# Side-chain swaps in a nanobody against an Activator of Hsp90 ATPase homologue

The target is a bacterial Activator of Hsp90 ATPase homologue 1/2-like C-terminal domain-containing protein.

Target sequence: MTASTQHELVLVREFDAPREKIYKAWTDPDLMKQWFVPRPWGVAEATLDVRAGGSSVIVMQDPEGNQYPNRGVYLEIVKNEKIVFTDAYTSAWEPAEKPFFTGVILLEDLGNGRTKYTAKALHWRAEDKETHEKMGFHEGWGKAADQLAELLAKM

Starting nanobody, numbered sequentially rather than by an antibody scheme: QVQLVESGGGLVQPGGSLRLSCAASRRPNELLLDNWVRQPPGKGLEWVSGINYDSSIITYADSVEGRFTIIRDNDKKMVYLQMTSLKTEDTAVYYCARTLNGYGFILYEGQGTQVTVSS

Backbone model:
């Protein structure tokens, strides 16, 4: 990492689950719906074309039924190890009007059925990183990670 | 659906004060933040301040800390930004925005209100 030029926010967890379960929770739409957004919000639909260049659509839903589609594209997929996605494109290489970040999920095997989970949000400018942090990156991605841990314990 | 309406902008001299208002059609829940963001002339959006649903968490950009105060009144469904010691660099269109914590998307956004700080 070149810290002086990289505008990133990082969350690190150790999960008591193998990488395969975490990867499945990120890539299986039925599992993603169970953890991805903080309760009592939910995911109404998830369509995940998990491959480099594949699109992702995650439709968040509030308790009153209003829906908020989030569109992006996968940039890199390494099974059980790495997922990279961005909101800079909405589909089919169409540039997004308001790109905000690129997400990087890294899964490292720690042995004994445990995984080091690293989630990064990469930003183009320092101002965007600061904005994301002030808009609750640590709280929101942390709460999602807590929900992920709960799901992993039941899998 | 949630609507946000900003008001209270205007022209003010350096060192002056101004209070911006954000009227929301609905109260936030524990998963939402209400934010003030601003867009200075020719620049991108800059986050200014945020407040959670019960005012237990309040944050400010370094550039405004000590000069601006964000205030929530859930009975009136209002969020305010009390600005003091205004500087010319505070000139911007100010928006209130409601966001889902941690996702970086603005879920609801008003039309903006212009603040101009000029001698």
């Amino acid at each position: 990492m070149t810290a002086s030029t990289q505008h990133e926010l990082v969350l690190v967890r150790e999960f008591d689950a193998p990488r395969e379960k975490i990867y499945k929770a990120w890539t299986d739409p039925d599992l993603m719906k169970q953890w991805f957004v903080p309760r009592p919000w939910g995911v109404a639909e998830a369509t995940l074309d998990v491959r480099a260049g594949g699109s992702s659509v995650i439709v968040m839903q509030d308790p009153e039924g209003n829906q908020y589609p989030n569109r992006g594209v996968y940039l890199e997929i390494v099974k059980n190890e790495k997922i990279v996605f961005t909101d800079a494109y909405t589909s089919a290489w169409e540039p997004a009007e308001k790109p905000f970040f690129t997400g990087v999920i890294l899964l490292e095997d720690l042995g004994n059925g445990r995984t080091k989970y690293t989630a990064k949000a990469l930003h183009w400018r320092a101002e965007d990183k600061e904005t994301h942090e002030k808009m609750g990156f640590h709280e929101g991605w942390g709460k999602a990670a807590d929900q992920l841990a709960e799901l992993l314990a039941k899998m | 659906q949630v609507q946000l309406v900003e008001s209270g902008g205007g022209l003010v001299q350096p060192g002056g004060s101004l209070r911006l208002s954000c009227a929301a059609s609905r109260r936030p829940n524990e998963l939402l933040l209400d934010n003030w963001v601003r867009q200075p002339p020719g620049k991108g959006l800059e986050w200014v301040s945020g407040i959670n649903y019960d005012s237990s968490i309040i944050t400010y950009a370094d550039s405004v800390e000590g000069r601006f105060t964000i205030i929530r009144d859930n009975d009136k469904k209002m969020v305010y930004l009390q600005m003091t010691s205004l500087k010319t660099e505070d000139t911007a269109v100010y928006y209130c925005a409601r966001t889902l914590n941690g996702y970086g998307f603005i879920l609801y956004e008003g039309q903006g209100t212009q603040v101009t700080v000029s001698s």

Every structure and every effect reported here comes from computational prediction, and none has been measured.

## N101->H

As far as predicted binding goes, N101->H is neutral, and the starting design remains the running best. The binder's asparagine rests against G136 in a target loop, whereas histidine finds no lasting partner. Losing that contact appears to cost little.

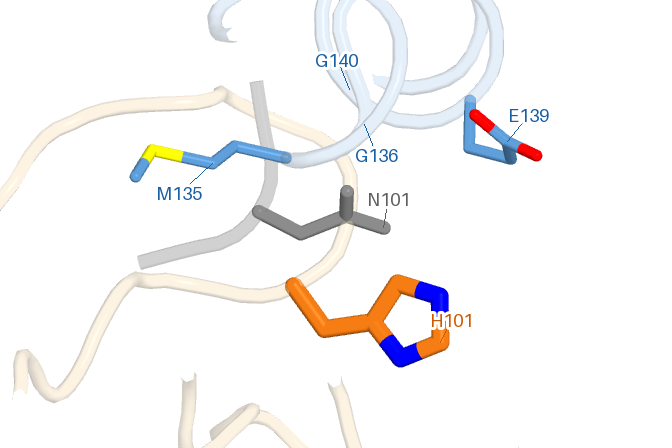
The N101->H swap, with the old side chain in gray, the new one in orange, and target residues M135, G136, E139 and G140 in blue. Dashes in these pictures mark polar contacts in a single prediction; the discussion ignores those that don't recur across predictions.

## L100->I

L100->I is expected to leave the nanobody binding about as tightly, and it is not retained. Leucine lies against the target's W41, while the isoleucine cannot be placed reliably. Conserved size and hydrophobicity may account for the tolerance.

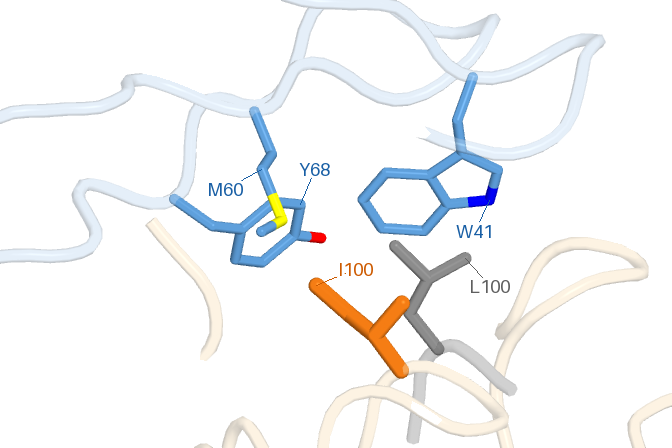
The L100->I swap beside target residues W41, M60 and Y68.

## Y103->R

Against the running best, Y103->R is predicted to make a poorer binder, so tyrosine stays. It hydrogen-bonds to the backbone of target F36 and meets the nonpolar V37, P38 and M60. A long, positively charged side chain may suit this patch badly, although the arginine's position is too uncertain to confirm that.

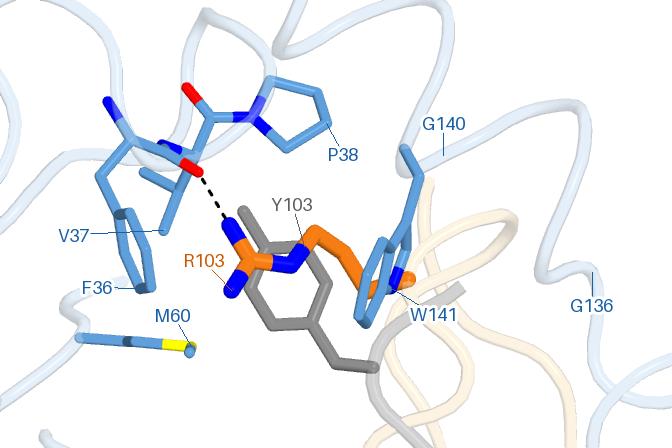
The Y103->R swap among target residues F36, V37, P38 and M60.

## N29->D

The N29->D candidate is modelled as binding more strongly than the running best, which it replaces. Asparagine only grazes the target's W41, whereas aspartate forms a hydrogen bond with it. A carboxylate is a good acceptor for the indole NH of tryptophan, which plausibly explains a gain with almost no change in size.

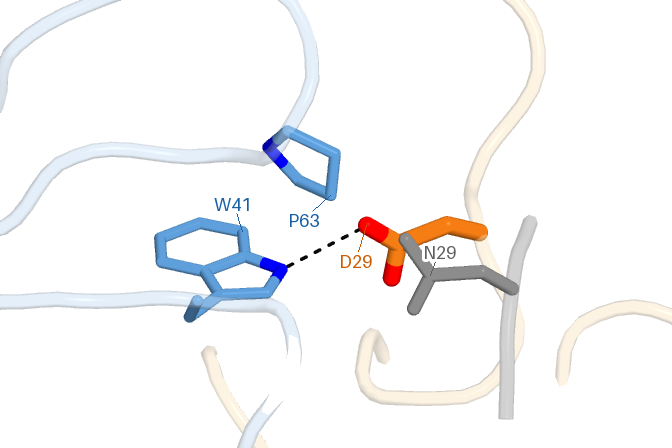
The N29->D swap with target residues W41 and P63.

## N101->I

The binder bearing N101->I is predicted to stick to the target far better than the running best, and the swap is carried forward. In the design containing D29, the binder's N101 hydrogen-bonds to target E139. Isoleucine exchanges that bond for packing against G136 and E139, and the binder's L31 gains contact with target K143. Since histidine brought no benefit, the start of this target helix seems to reward a branched, nonpolar shape more than added size alone.

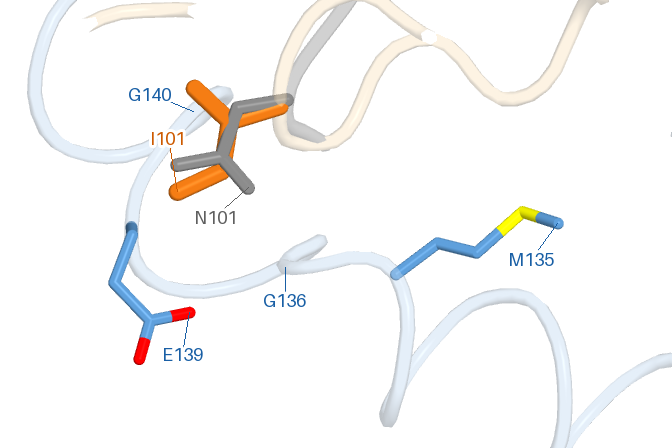
The N101->I swap near target residues M135, G136, E139 and G140.

## L33->Y/G102->I

For computed binding, L33->Y/G102->I is severely detrimental, and both swaps are dropped. Binder position 33 trades nonpolar contact with target M135 for a hydrogen bond to E139. The backbone of the binder's G102 bonds to target H132, M135 and W141; isoleucine keeps only the W141 bond and presses against P38 and G140. Elsewhere, binder D62 loses a salt bridge to target K134 but also escapes the like charge of E130, and binder Y103 leaves target V37. Disrupted backbone bonding is a plausible cause, though this candidate cannot separate the two swaps.

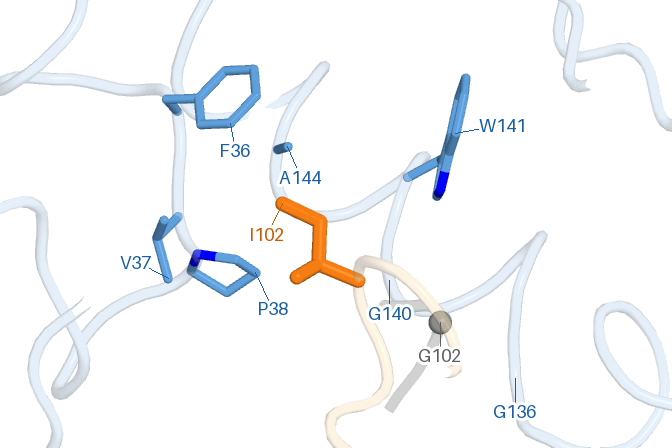
The G102->I swap among target residues P38, G136, G140 and W141.

## G102->Y

G102->Y is expected to leave the nanobody binding much less tightly, so glycine is kept. Tyrosine reaches target P38, G140 and W141 and bonds to the F36 backbone, but the bonds to H132 and M135 again disappear. The binder's L31 and I101 also lose contact with target K143 and G136, respectively. A bulky side chain probably keeps the binder's main chain from settling against the target, a cost the new contacts do not repay.

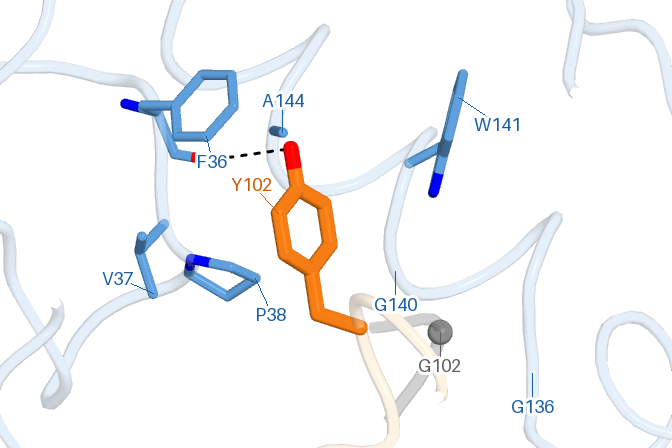
The G102->Y swap with target residues F36, P38, G140 and W141.

## T99->K

Compared with the running best, T99->K is predicted to give a weaker binder and is set aside. Threonine brushes the target's M135, while lysine holds no consistent contact. The binder's F105 gains contact with target Y68, and its Y103 loses target G140. These shifts suggest that the long, charged side chain disturbs the binding loop without contributing anything itself.

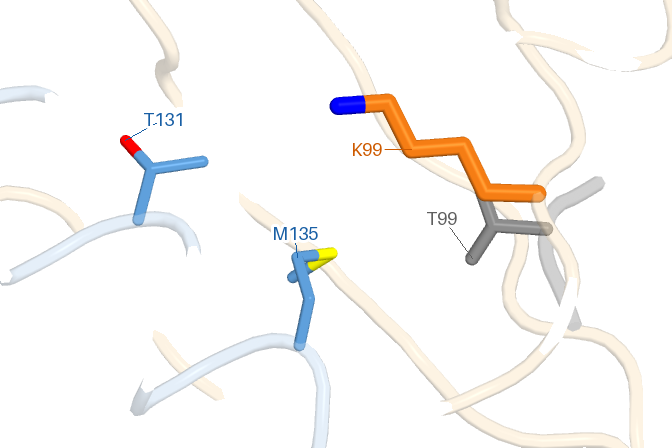
The T99->K swap beside target residues T131 and M135.

## G102->D

The G102->D candidate is computed to bind far less strongly than the running best and is discarded. Aspartate has no reliable modelled position, so the fate of glycine's backbone bonds to target H132, M135 and W141 is unknown. With aliphatic, aromatic and acidic replacements all accompanying large losses, the simplest inference is that this site needs the small size or backbone freedom of glycine.

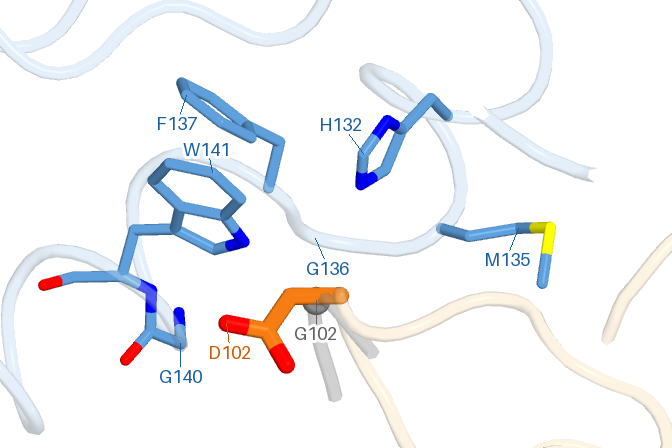
The G102->D swap among target residues H132, M135, G136 and W141.

## F105->K

With F105->K, the binder is predicted to hold the target better, and this candidate becomes the running best. Phenylalanine lies against M60 and N70 on the target's strands. Lysine gives up M60, keeps N70 and adds a hydrogen bond to the backbone of P69. Its methylene chain may preserve some packing while its amino group serves a backbone carbonyl, to which phenylalanine cannot offer such a bond.

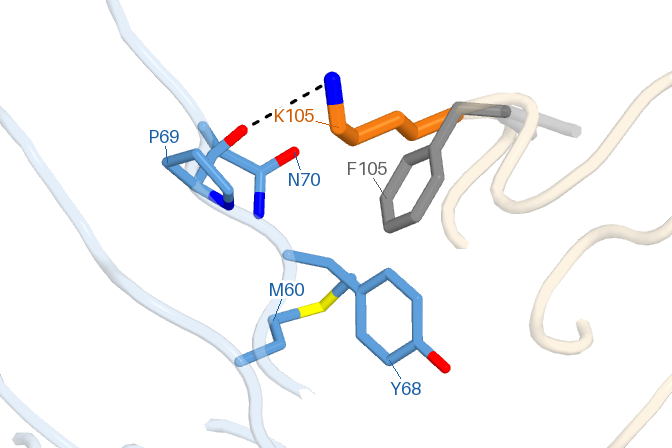
The F105->K swap with target residues M60, Y68, P69 and N70.

## L107->I

In terms of predicted binding, L107->I is detrimental, and leucine stays. Both isomers touch the target's W41 and Y68, so their own contacts do not explain the difference. The binder's K105 does lose its packing against target N70, a hint that branching nearer the backbone shifts the neighbouring residues.

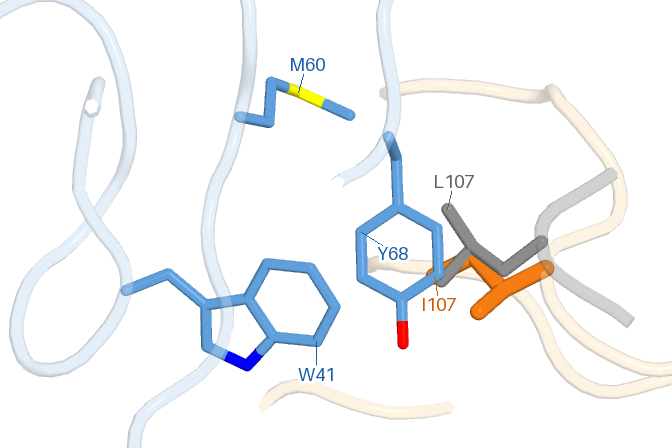
The L107->I swap beside target residues W41, M60 and Y68.

## R26->K/Y103->D

R26->K/Y103->D is expected to leave binding about as tight as before, and neither swap is adopted. In the running best, the binder's R26 only skims target E64, whereas lysine forms a salt bridge with it. Aspartate at binder position 103 surrenders tyrosine's bond to target F36 and its packing against V37, P38, G140 and W141, making only faint contact with M60, N70 and M135. Binder K105 also slips off target N70. The salt bridge may offset these losses, or tyrosine may matter less than its contacts suggest.

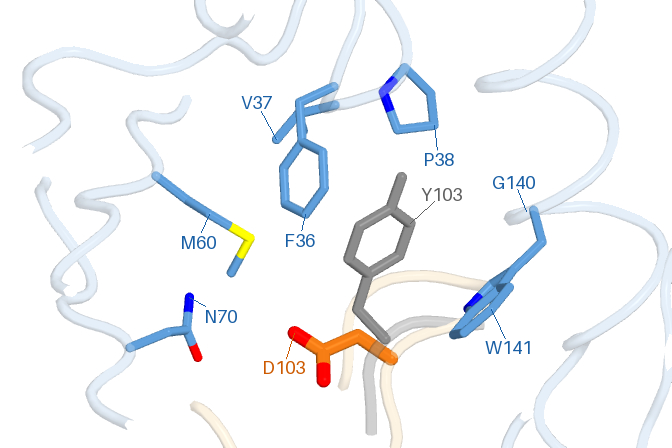
The Y103->D swap among target residues F36, V37, P38, M60, N70, G140 and W141.

## I57->Y/L100->F

Against the running best, I57->Y/L100->F is predicted to yield a better binder, and both swaps are carried forward. The binder's I57 has no stable partner, but tyrosine reaches the backbone of K134 in a target helix and hydrogen-bonds to it. At binder position 100, phenylalanine retains leucine's contacts with target W41 and M60 and extends to V37 and P38. Binder Y103 gains target M60, while K105 loses target N70. The new bond, fuller coverage of the hydrophobic patch, or both could account for the gain.

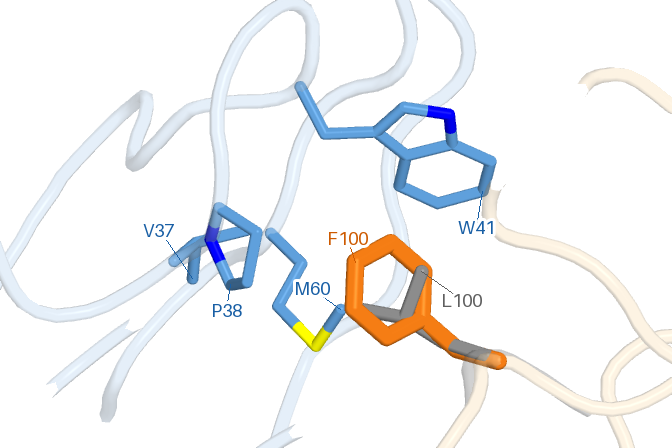
The L100->F swap with target residues V37, P38, W41 and M60.

## D29->I/K105->S

The D29->I/K105->S candidate is modelled as binding much less strongly than the running best and is not kept. Isoleucine lies against the target's W41, D62 and P63 but lacks aspartate's hydrogen bond to W41. The short serine bonds to target N70 in place of the P69 backbone. Binder E30 picks up target P40 and W41, and binder Y103 gains packing against target F36 while losing M60. The new contacts apparently cannot replace those of the two residues that helped earlier, though each swap's share of the loss is unresolved.

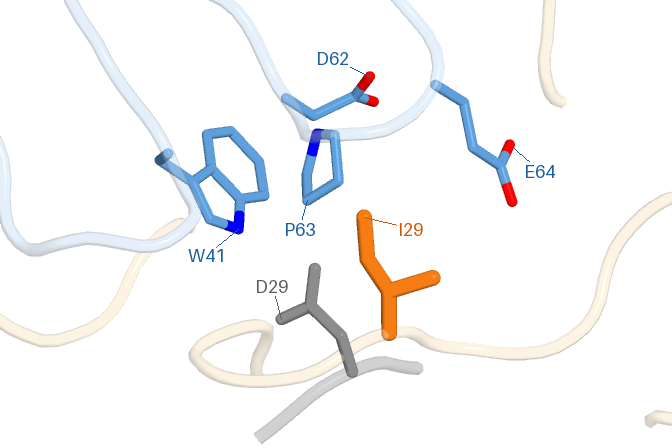
The D29->I swap near target residues W41, D62, P63 and E64.

## S55->G

The binder bearing S55->G is predicted to stick about as well as the running best, which stays unchanged. Neither serine nor glycine maintains contact with the target, consistent with a position that contributes little to the interface.

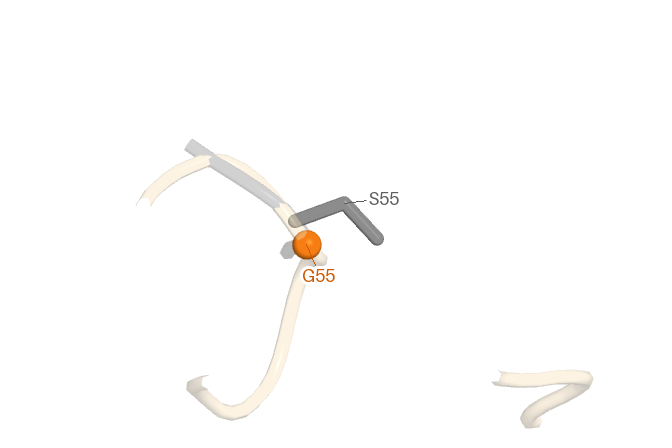
The S55->G swap, with no target residue near enough to be drawn.

## N29->D/I57->Y/L100->F/N101->I/F105->K

The overall best design combines these retained swaps and is predicted to bind far better than the starting nanobody, with a confidently modelled interface.

Final sequence: QVQLVESGGGLVQPGGSLRLSCAASRRPDELLLDNWVRQPPGKGLEWVSGINYDSSYITYADSVEGRFTIIRDNDKKMVYLQMTSLKTEDTAVYYCARTFIGYGKILYEGQGTQVTVSS

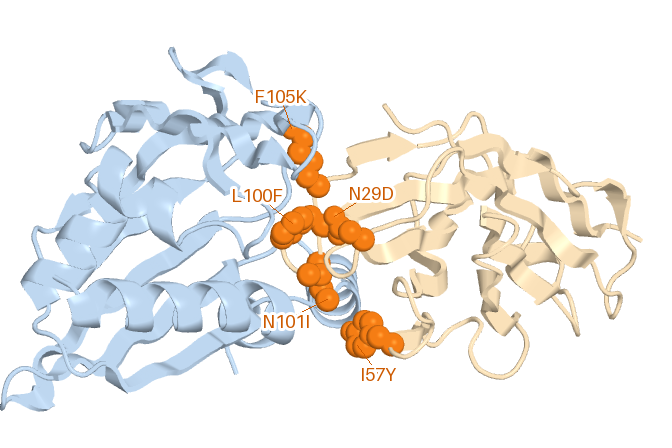
The final complex, with the target in pale blue, the binder in pale orange, and side chains that differ from the start as orange spheres.

The predictions favor a binder that covers the target's hydrophobic V37, P38, W41 and M60 while bringing its own backbone close to target H132, M135 and W141. The clearest preferences are glycine at binder position 102 and a branched, nonpolar isoleucine at 101. Aromatic residues at 100 and 103 cover the hydrophobic patch, although phenylalanine at 100 helps in a pairing with tyrosine at 57 and is untested alone. Around this core, the favored binder residues are an acceptor, aspartate, at 29 for target W41; a long donor, lysine, at 105 for the target's P69 backbone; and leucine at 107 against target W41 and Y68.

The predictions argue most strongly against replacing the binder's G102 or giving up D29 and K105 together. They also disfavor lysine at 99, arginine at 103 and isoleucine at 107. Added contact appears to help against this target so long as the backbone bonds of binder G102 and the polar anchors at 29 and 105 stay in place.